Nanobody design against a Sutterellaceae phage tail assembly protein

A phenylalanine near the C-terminus stands out at this site on the target, a phage tail assembly protein from Sutterellaceae. It lies where a largely helical surface gives way to a short polar tail. All structures and binding effects described here are computed, and none has been tested experimentally.

Target sequence: MASYVLKTPITVSGNRIEKVDLREPTFNEICDLGLPGDQTEPDGKLKLLRKYLVVCSGLPEEAVGALGIRDAMALIGKVSDFFTSTD

Starting nanobody: QVQLQESGGGLVQAGGSLRLTCALSERIFRFKELGWFRQPPGKEREFVASLEAFTGFAHYTDSVKGRFTISRDNAENTLYLQMNSLKTEDTAVYYCAARRGRGGRTESGFDYWGQGTQVTVSS

Predicted complex (target, then binder):
Amino acid sequence: MASYVLKTPITVSGNRIEKVDLREPTFNEICDLGLPGDQTEPDGKLKLLRKYLVVCSGLPEEAVGALGIRDAMALIGKVSDFFTSTD
Amino acid sequence: QVQLQESGGGLVQAGGSLRLTCALSERIFRFKELGWFRQPPGKEREFVASLEAFTGFAHYTDSVKGRFTISRDNAENTLYLQMNSLKTEDTAVYYCAARRGRGGRTESGFDYWGQGTQVTVSS
């Protein structure tokens, strides 16, 4: 579980979101989605990264799509940390 | 213990090509970023290229954009640097490097290093 305070808050179904909590993806989720680094097409890579944010945050896709780029990239960095964590 | 081993260096004429290989002792996805640095004669070690393990995004210093390509093979646990259109200015010892944590694309930002492989570009 990781938390991140948005630089630019977003609105989800009328509710203001200022902080995003991320959970680890499950093994099945990784298997179903695949790894972004194995994508050969740039568009496919970005769409897959968006899917990882949806899965790990629990936010709807349109809310994830509304994130500012700095927040989106920071959250993607947090997701990548789940793969390198040593606890 | 993390080990990185470079190979593929050598002597090449300007305009030529060379492919560097870095074998890693751990799976590539255990790192946040893998990269290549170089140390020209009498100069500090400088960033060349890197690859974010999870996203697959590549980053290049301006002087090598369009000429060098970083890539990897997850199954072989190997990082590559394809160097095309080589110039005498590309002469250096090339180092494979990796990081697990936060860090810039600078020498101090990477934690694990290979021993280096010499690339010499003759005119």
């Amino acid at each position: 579980m990781a938390s991140y305070v948005l630089k630019t808050p977003i609105t989800v179904s009328g509710n203001r979101i200022e902080k995003v909590d991320l959970r680890e993806p499950t093994f099945n989720e990784i298997c179903d989605l695949g790894l972004p680094g194995d994508q050969t097409e740039p568009d496919g890579k970005l769409k897959l990264l968006r899917k990882y944010l949806v899965v790990c945050s629990g936010l709807p896709e349109e809310a994830v799509g509304a994130l500012g780029i700095r927040d989106a990239m920071a959250l993607i960095g947090k997701v990548s940390d789940f793969f390198t964590s040593t606890d | 213990q993390v080990q990185l081993q470079e190979s593929g260096g050598g002597l090449v004429q300007a305009g030529g090509s060379l492919r560097l290989t870095c074998a890693l002792s751990e799976r590539i996805f255990r790192f946040k970023e893998l990269g290549w640095f170089r140390q020209p004669p009498g100069k500090e070690r400088e960033f060349v290229a890197s690859l974010e393990a999870f996203t697959g995004f590549a980053h290049y210093t301006d002087s090598v954009k369009g000429r060098f390509t970083i890539s990897r093979d997850n199954a072989e646990n190997t990082l590559y640097l394809q160097m095309n259109s080589l110039k005498t200015e590309d002469t250096a010892v090339y180092y494979c490097a990796a990081r697990r944590g936060r860090g810039g694309r600078t020498e101090s930002g990477f934690d694990y290093w290979g021993q280096g492989t010499q690339v010499t570009v003759s005119s």

Numbering runs sequentially along each chain, with no antibody scheme. Target residues are labeled as such, and all others are the binder's. At the start, CDR2 residues F54 through F57 lie against the target's helices, while K32 in CDR1 pairs with target D81. Each round mutates the incumbent, the best design so far.

Round 1 tries T55->A in CDR2, where threonine rests on target L49. With this mutation, predicted binding comes out about equal to the incumbent's, and the starting design stays. Alanine keeps the L49 contact, suggesting that the hydroxyl adds little.

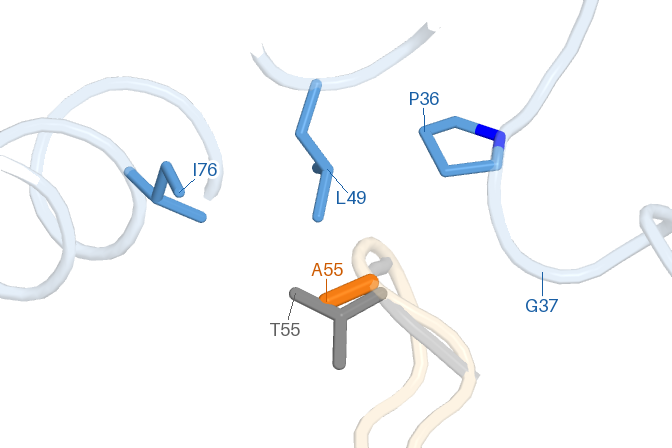
T55->A near target P36, L49 and I76, with the old side chain gray, the new one orange and target residues blue. These views use one predicted model apiece and draw its polar contacts as dashes; some don't hold up in repeat predictions, and the text doesn't count them.

Round 2 tries F31->Y + F57->Y + R100->S. F57 lies against target K45 and L49, while F31 in CDR1 and R100 in CDR3 graze target T84. This variant is predicted to underperform the incumbent and is dropped. It has no reliable pose. A hydroxyl at 57 may suit its nonpolar surroundings poorly, but the mutations cannot be separated.

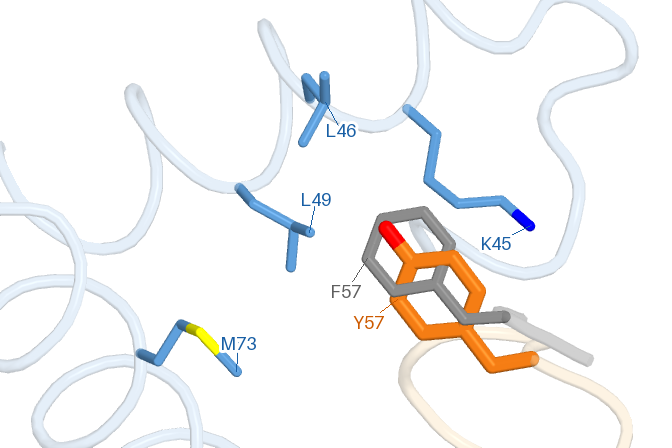
F57->Y beside target K45, L46, L49 and M73.

Round 3 tries F29->L + T55->A + G101->R. F29 in CDR1 brushes target F83 and T84, T55 rests on target L49, and G101 in CDR3 has no steady partner. The modeled hold on the target is tighter, making this the incumbent. L29 packs against target L35 and F83, A55 keeps the old contact, and R101 makes no lasting one. Leucine's nonpolar fit is a plausible cause, though it is not tested alone.

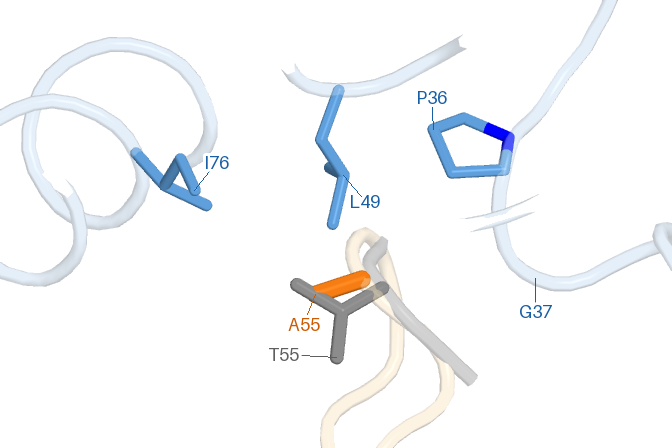
T55->A with target P36, G37, L49 and I76.

Round 4 tries A55->P, replacing the alanine on target L49. For predicted binding, this is severely detrimental, and alanine stays. No dependable pose emerges. Proline removes a backbone NH and restricts the chain, which probably distorts CDR2 next to F54.

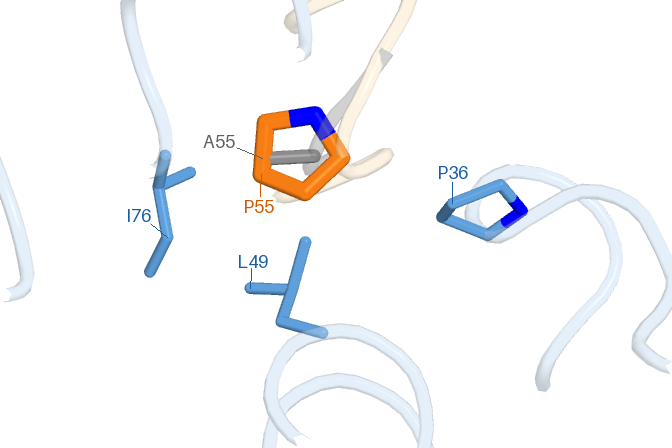
A55->P near target P36, L49 and I76.

Round 5 tries K32->D. The lysine forms a salt bridge with target D81, hydrogen bonds to target S80 and the G77 backbone, and leans on target T84. Following this mutation, the target is expected to be bound worse than by the incumbent, so lysine stays. The variant cannot be placed confidently. Aspartate is probably too short for those partners and repelled by target D81.

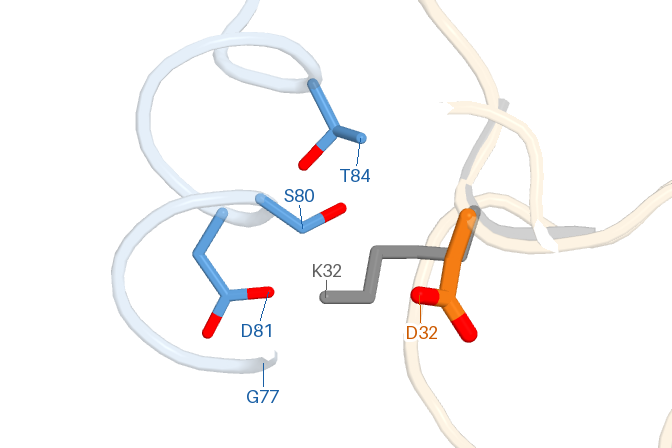
K32->D facing target G77, S80, D81 and T84.

Round 6 tries A55->E, again at the contact with target L49. With glutamate, computed binding comes out level with the incumbent's, and alanine is retained. E55 touches target L49 and I76, while the backbone hydrogen bond from G56 to target K45 disappears. The gain and loss may offset each other.

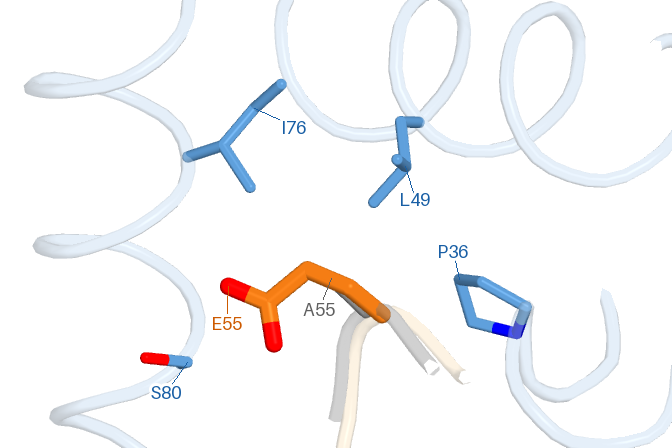
A55->E among target P36, L49, I76 and S80.

Round 7 tries F54->L + G56->P + R102->Y. F54 sits among target P36, L49, Y52, V79, S80 and F83 and shares a backbone hydrogen bond with target G37. The G56 backbone bonds to target K45, and R102 in CDR3 skims target G77. The variant falls far short of the incumbent in predicted binding and is discarded. Its pose is unresolved. Leucine may underfill the pocket and proline may bend the loop, but neither can be blamed individually.

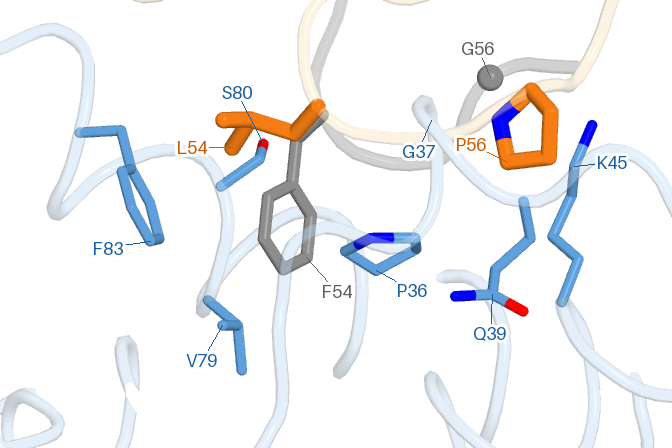
F54->L + G56->P laid onto the earlier design's pose, near target P36, G37, K45 and F83.

Round 8 tries A55->I + R100->G + R102->L. A55 contacts target L49, R100 lightly touches target T84 and T86, and R102 skims target G77. The predicted hold is much looser, so the incumbent stands. No reliable pose is available to explain why. Crowding at 55 and a CDR3 altered by losing two arginines are both possible.

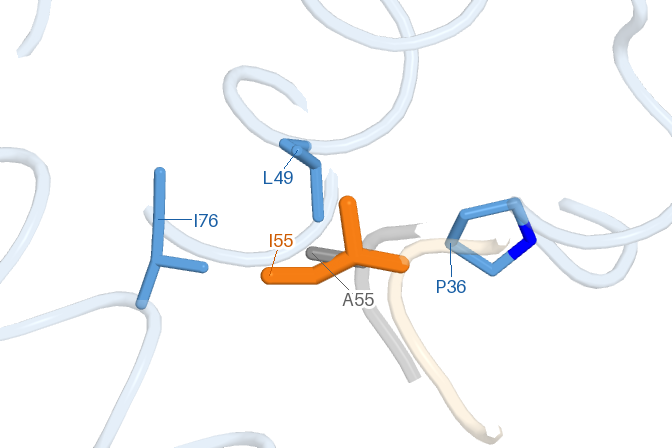
A55->I beside target P36, L49 and I76.

Round 9 tries G56->D, where glycine offers only its backbone bond to target K45. For modeled binding, the mutation is beneficial, and it is carried forward. Aspartate keeps that bond, adds a salt bridge to the same lysine, and packs against target P36, G37 and K45. The charge pair likely helps outweigh the lost contacts of F54 and framework R72 with target G37, and of F57 with target K45.

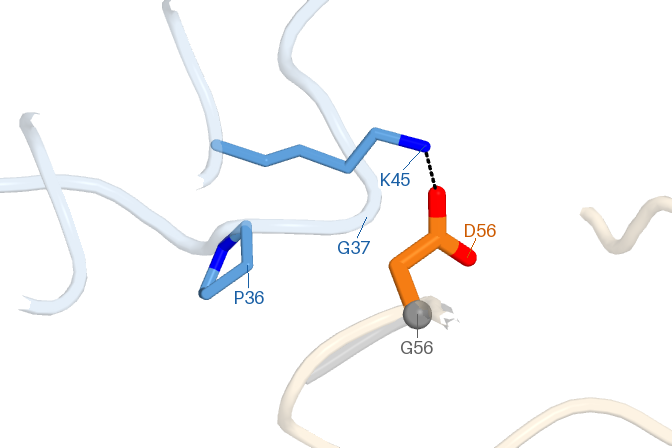
G56->D with target P36, G37 and K45.

Round 10 tries R30->G in CDR1, where arginine lies on target T86. Following the change, the target is predicted to be bound better, and the variant becomes the incumbent. G30 makes a backbone-to-backbone hydrogen bond with target S85. R100 now meets target S85 and forms a salt bridge with target D87, which also hydrogen bonds to the binder's Y112. Although L29 leaves target F83 and K32 leaves target T84, removing the side chain seems to let the tail settle against CDR1 and CDR3.

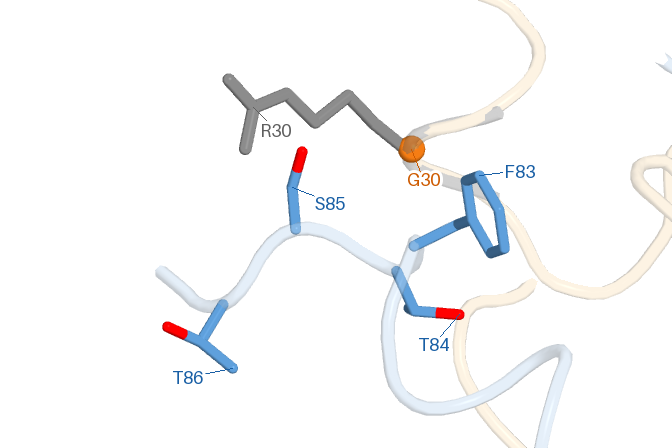
R30->G along target F83, T84, S85 and T86.

Round 11 tries L29->Y, at the contact with target L35. With tyrosine, predicted binding comes out weaker, and leucine stays. Y29 still touches that residue, so the local contacts do not explain the loss. The larger ring may fit less well, and R102 now sits near the like charge of target K78.

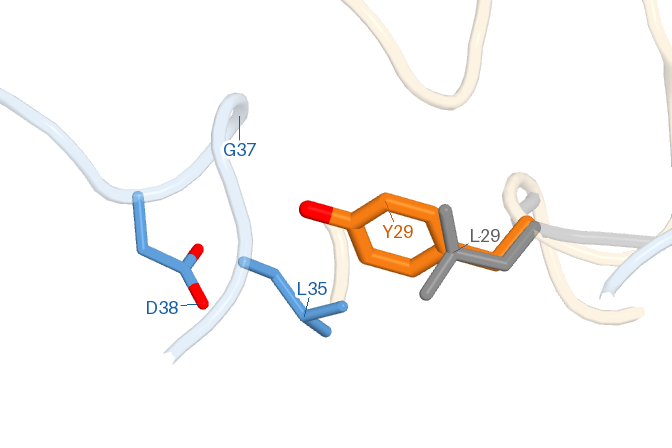
L29->Y near target L35, G37 and D38.

Round 12 tries L29->R, replacing the same leucine on target L35. This binder is predicted to underperform the incumbent by a wide margin and is set aside. It yields no trustworthy pose. A long, charged side chain is presumably a poor partner for the target's leucine.

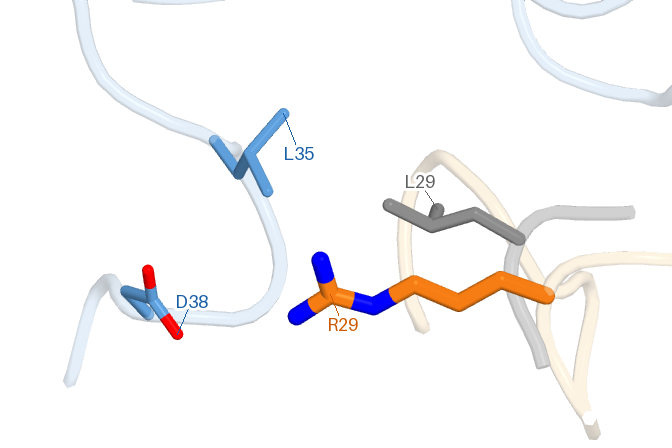
L29->R beside target L35 and D38.

Round 13 tries F54->S, in the pocket that includes target P36, L49, Y52, V79 and F83. For computed binding, this is strongly detrimental, and phenylalanine stays. The pose is uncertain, but small, polar serine would leave the hydrophobic pocket mostly empty, which points to the ring as an anchor.

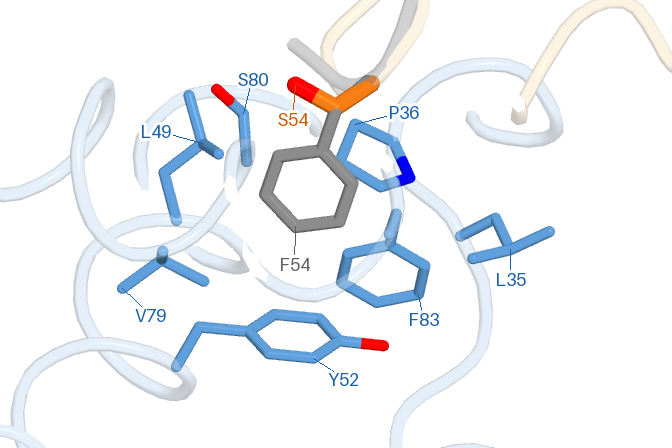
F54->S laid onto the earlier design's pose, among target P36, L49, Y52, V79 and F83.

Round 14 tries A53->V + R100->K + F110->Y. R100 lies along target T84, S85 and D87, pairing with the last, while A53 in CDR2 and F110 in CDR3 lack steady contacts. Following these mutations, the target is expected to be bound worse, and none is kept. K100 only hydrogen bonds to target S85. Y112 loses target D87, F57 loses target L46, and R102 nears target K78. The lost grip on the tail may be responsible, though the other two mutations could contribute.

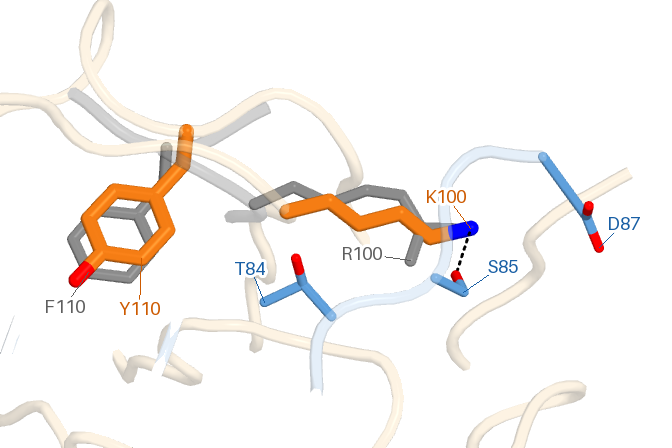
R100->K + F110->Y with target T84, S85 and D87.

Round 15 tries R102->H, where arginine now has no steady contact. The target is predicted to be bound about as well as by the incumbent, which stays. Histidine finds no partner either, suggesting that this arginine is dispensable.

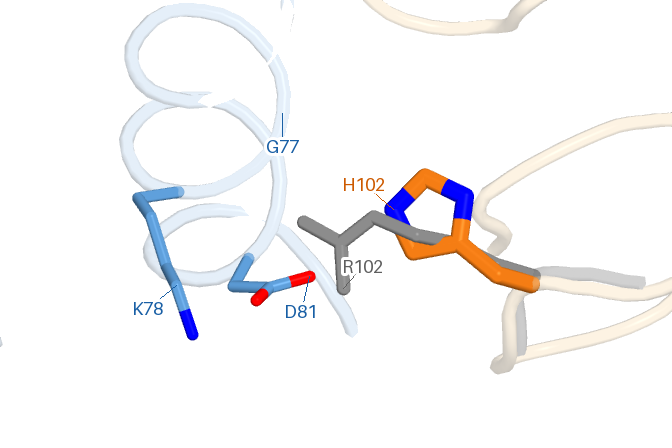
R102->H near target G77, K78 and D81.

Round 16 tries A58->T + R102->E + E107->A, the first in CDR2 and the others in CDR3, none in steady contact with the target. With these, predicted binding comes out stronger, and all three are carried forward. The new residues make no lasting contacts, though K32 regains target T84. Glutamate might relieve repulsion near target K78, but the contacts leave the gain largely unexplained.

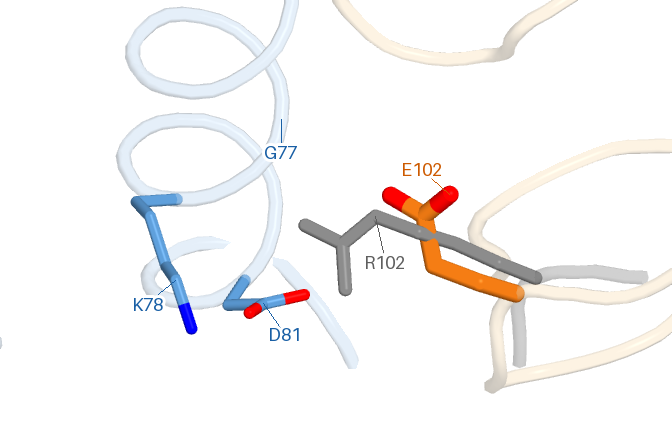
R102->E near target G77, K78 and D81.

Round 17 tries E26->Q + K32->I + F57->W. E26 in CDR1 grazes target S85, K32 holds its polar network around target D81, and F57 covers target K45, L46, L49 and M73. The variant trails far behind the incumbent in predicted binding and is dropped. No confident placement results. Isoleucine cannot make lysine's polar bonds and tryptophan may be too large, but their shares of the loss are unknown.

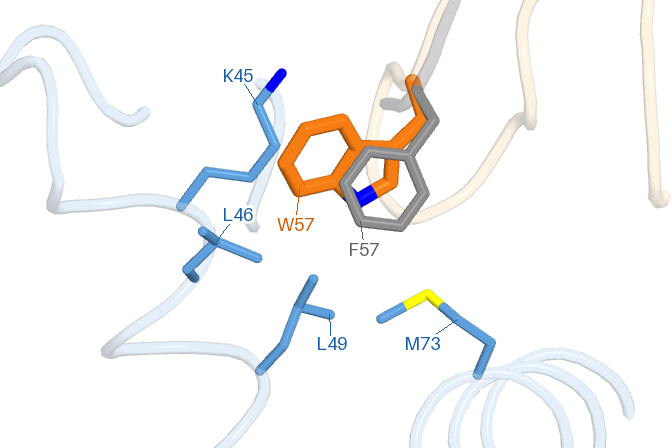
F57->W laid onto the earlier design's pose, beside target K45, L46, L49 and M73.

Round 18 tries L29->Y + G30->I + F57->I. L29 touches target L35, G30 bonds to target S85, and F57 spans target K45, L46, L49 and M73. The modeled hold is far looser, and the incumbent stays. Y29 keeps its contact, but I30 merely brushes target F83 and T84, and I57 scarcely reaches target M73. R27 in CDR1 loses its bond to the target F83 backbone, and R100 trades target S85 and D87 for a bond to the target T84 backbone. Disturbed tail contacts and thinner CDR2 packing probably add to the cost of tyrosine seen earlier.

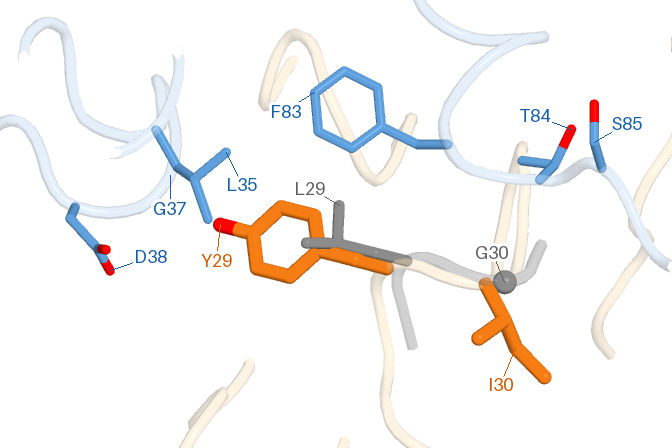
L29->Y + G30->I with target L35, F83, T84 and S85.

The best design comes from round 16 and carries F29->L + R30->G + T55->A + G56->D + A58->T + G101->R + R102->E + E107->A. It is predicted to bind far better than the start, with a confidently modeled interface.

Final sequence: QVQLQESGGGLVQAGGSLRLTCALSERILGFKELGWFRQPPGKEREFVASLEAFADFTHYTDSVKGRFTISRDNAENTLYLQMNSLKTEDTAVYYCAARRREGGRTASGFDYWGQGTQVTVSS

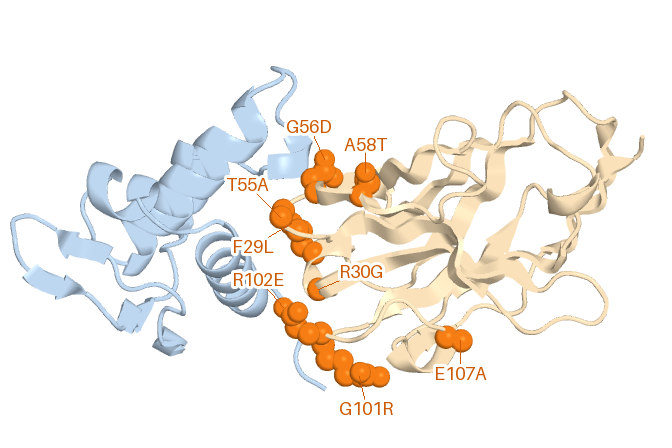
The final complex, with the target pale blue, the binder pale orange and side chains that differ from the start as orange spheres.

On the target's helices, the predictions favor phenylalanine at 54 in the hydrophobic pocket, aspartate at 56 against target K45, and lysine at 32 against target D81. They also favor keeping F57 over target L46, L49 and M73, though it is only changed in combinations. Leucine at 29 suits target L35. The tail appears best held by glycine at 30 beside target S85, with R100 and Y112 meeting target D87. Position 55 accepts threonine, alanine or glutamate. The predictions argue against proline at 55, an acid at 32, a small polar residue at 54, tyrosine or arginine at 29, and bulk at 30.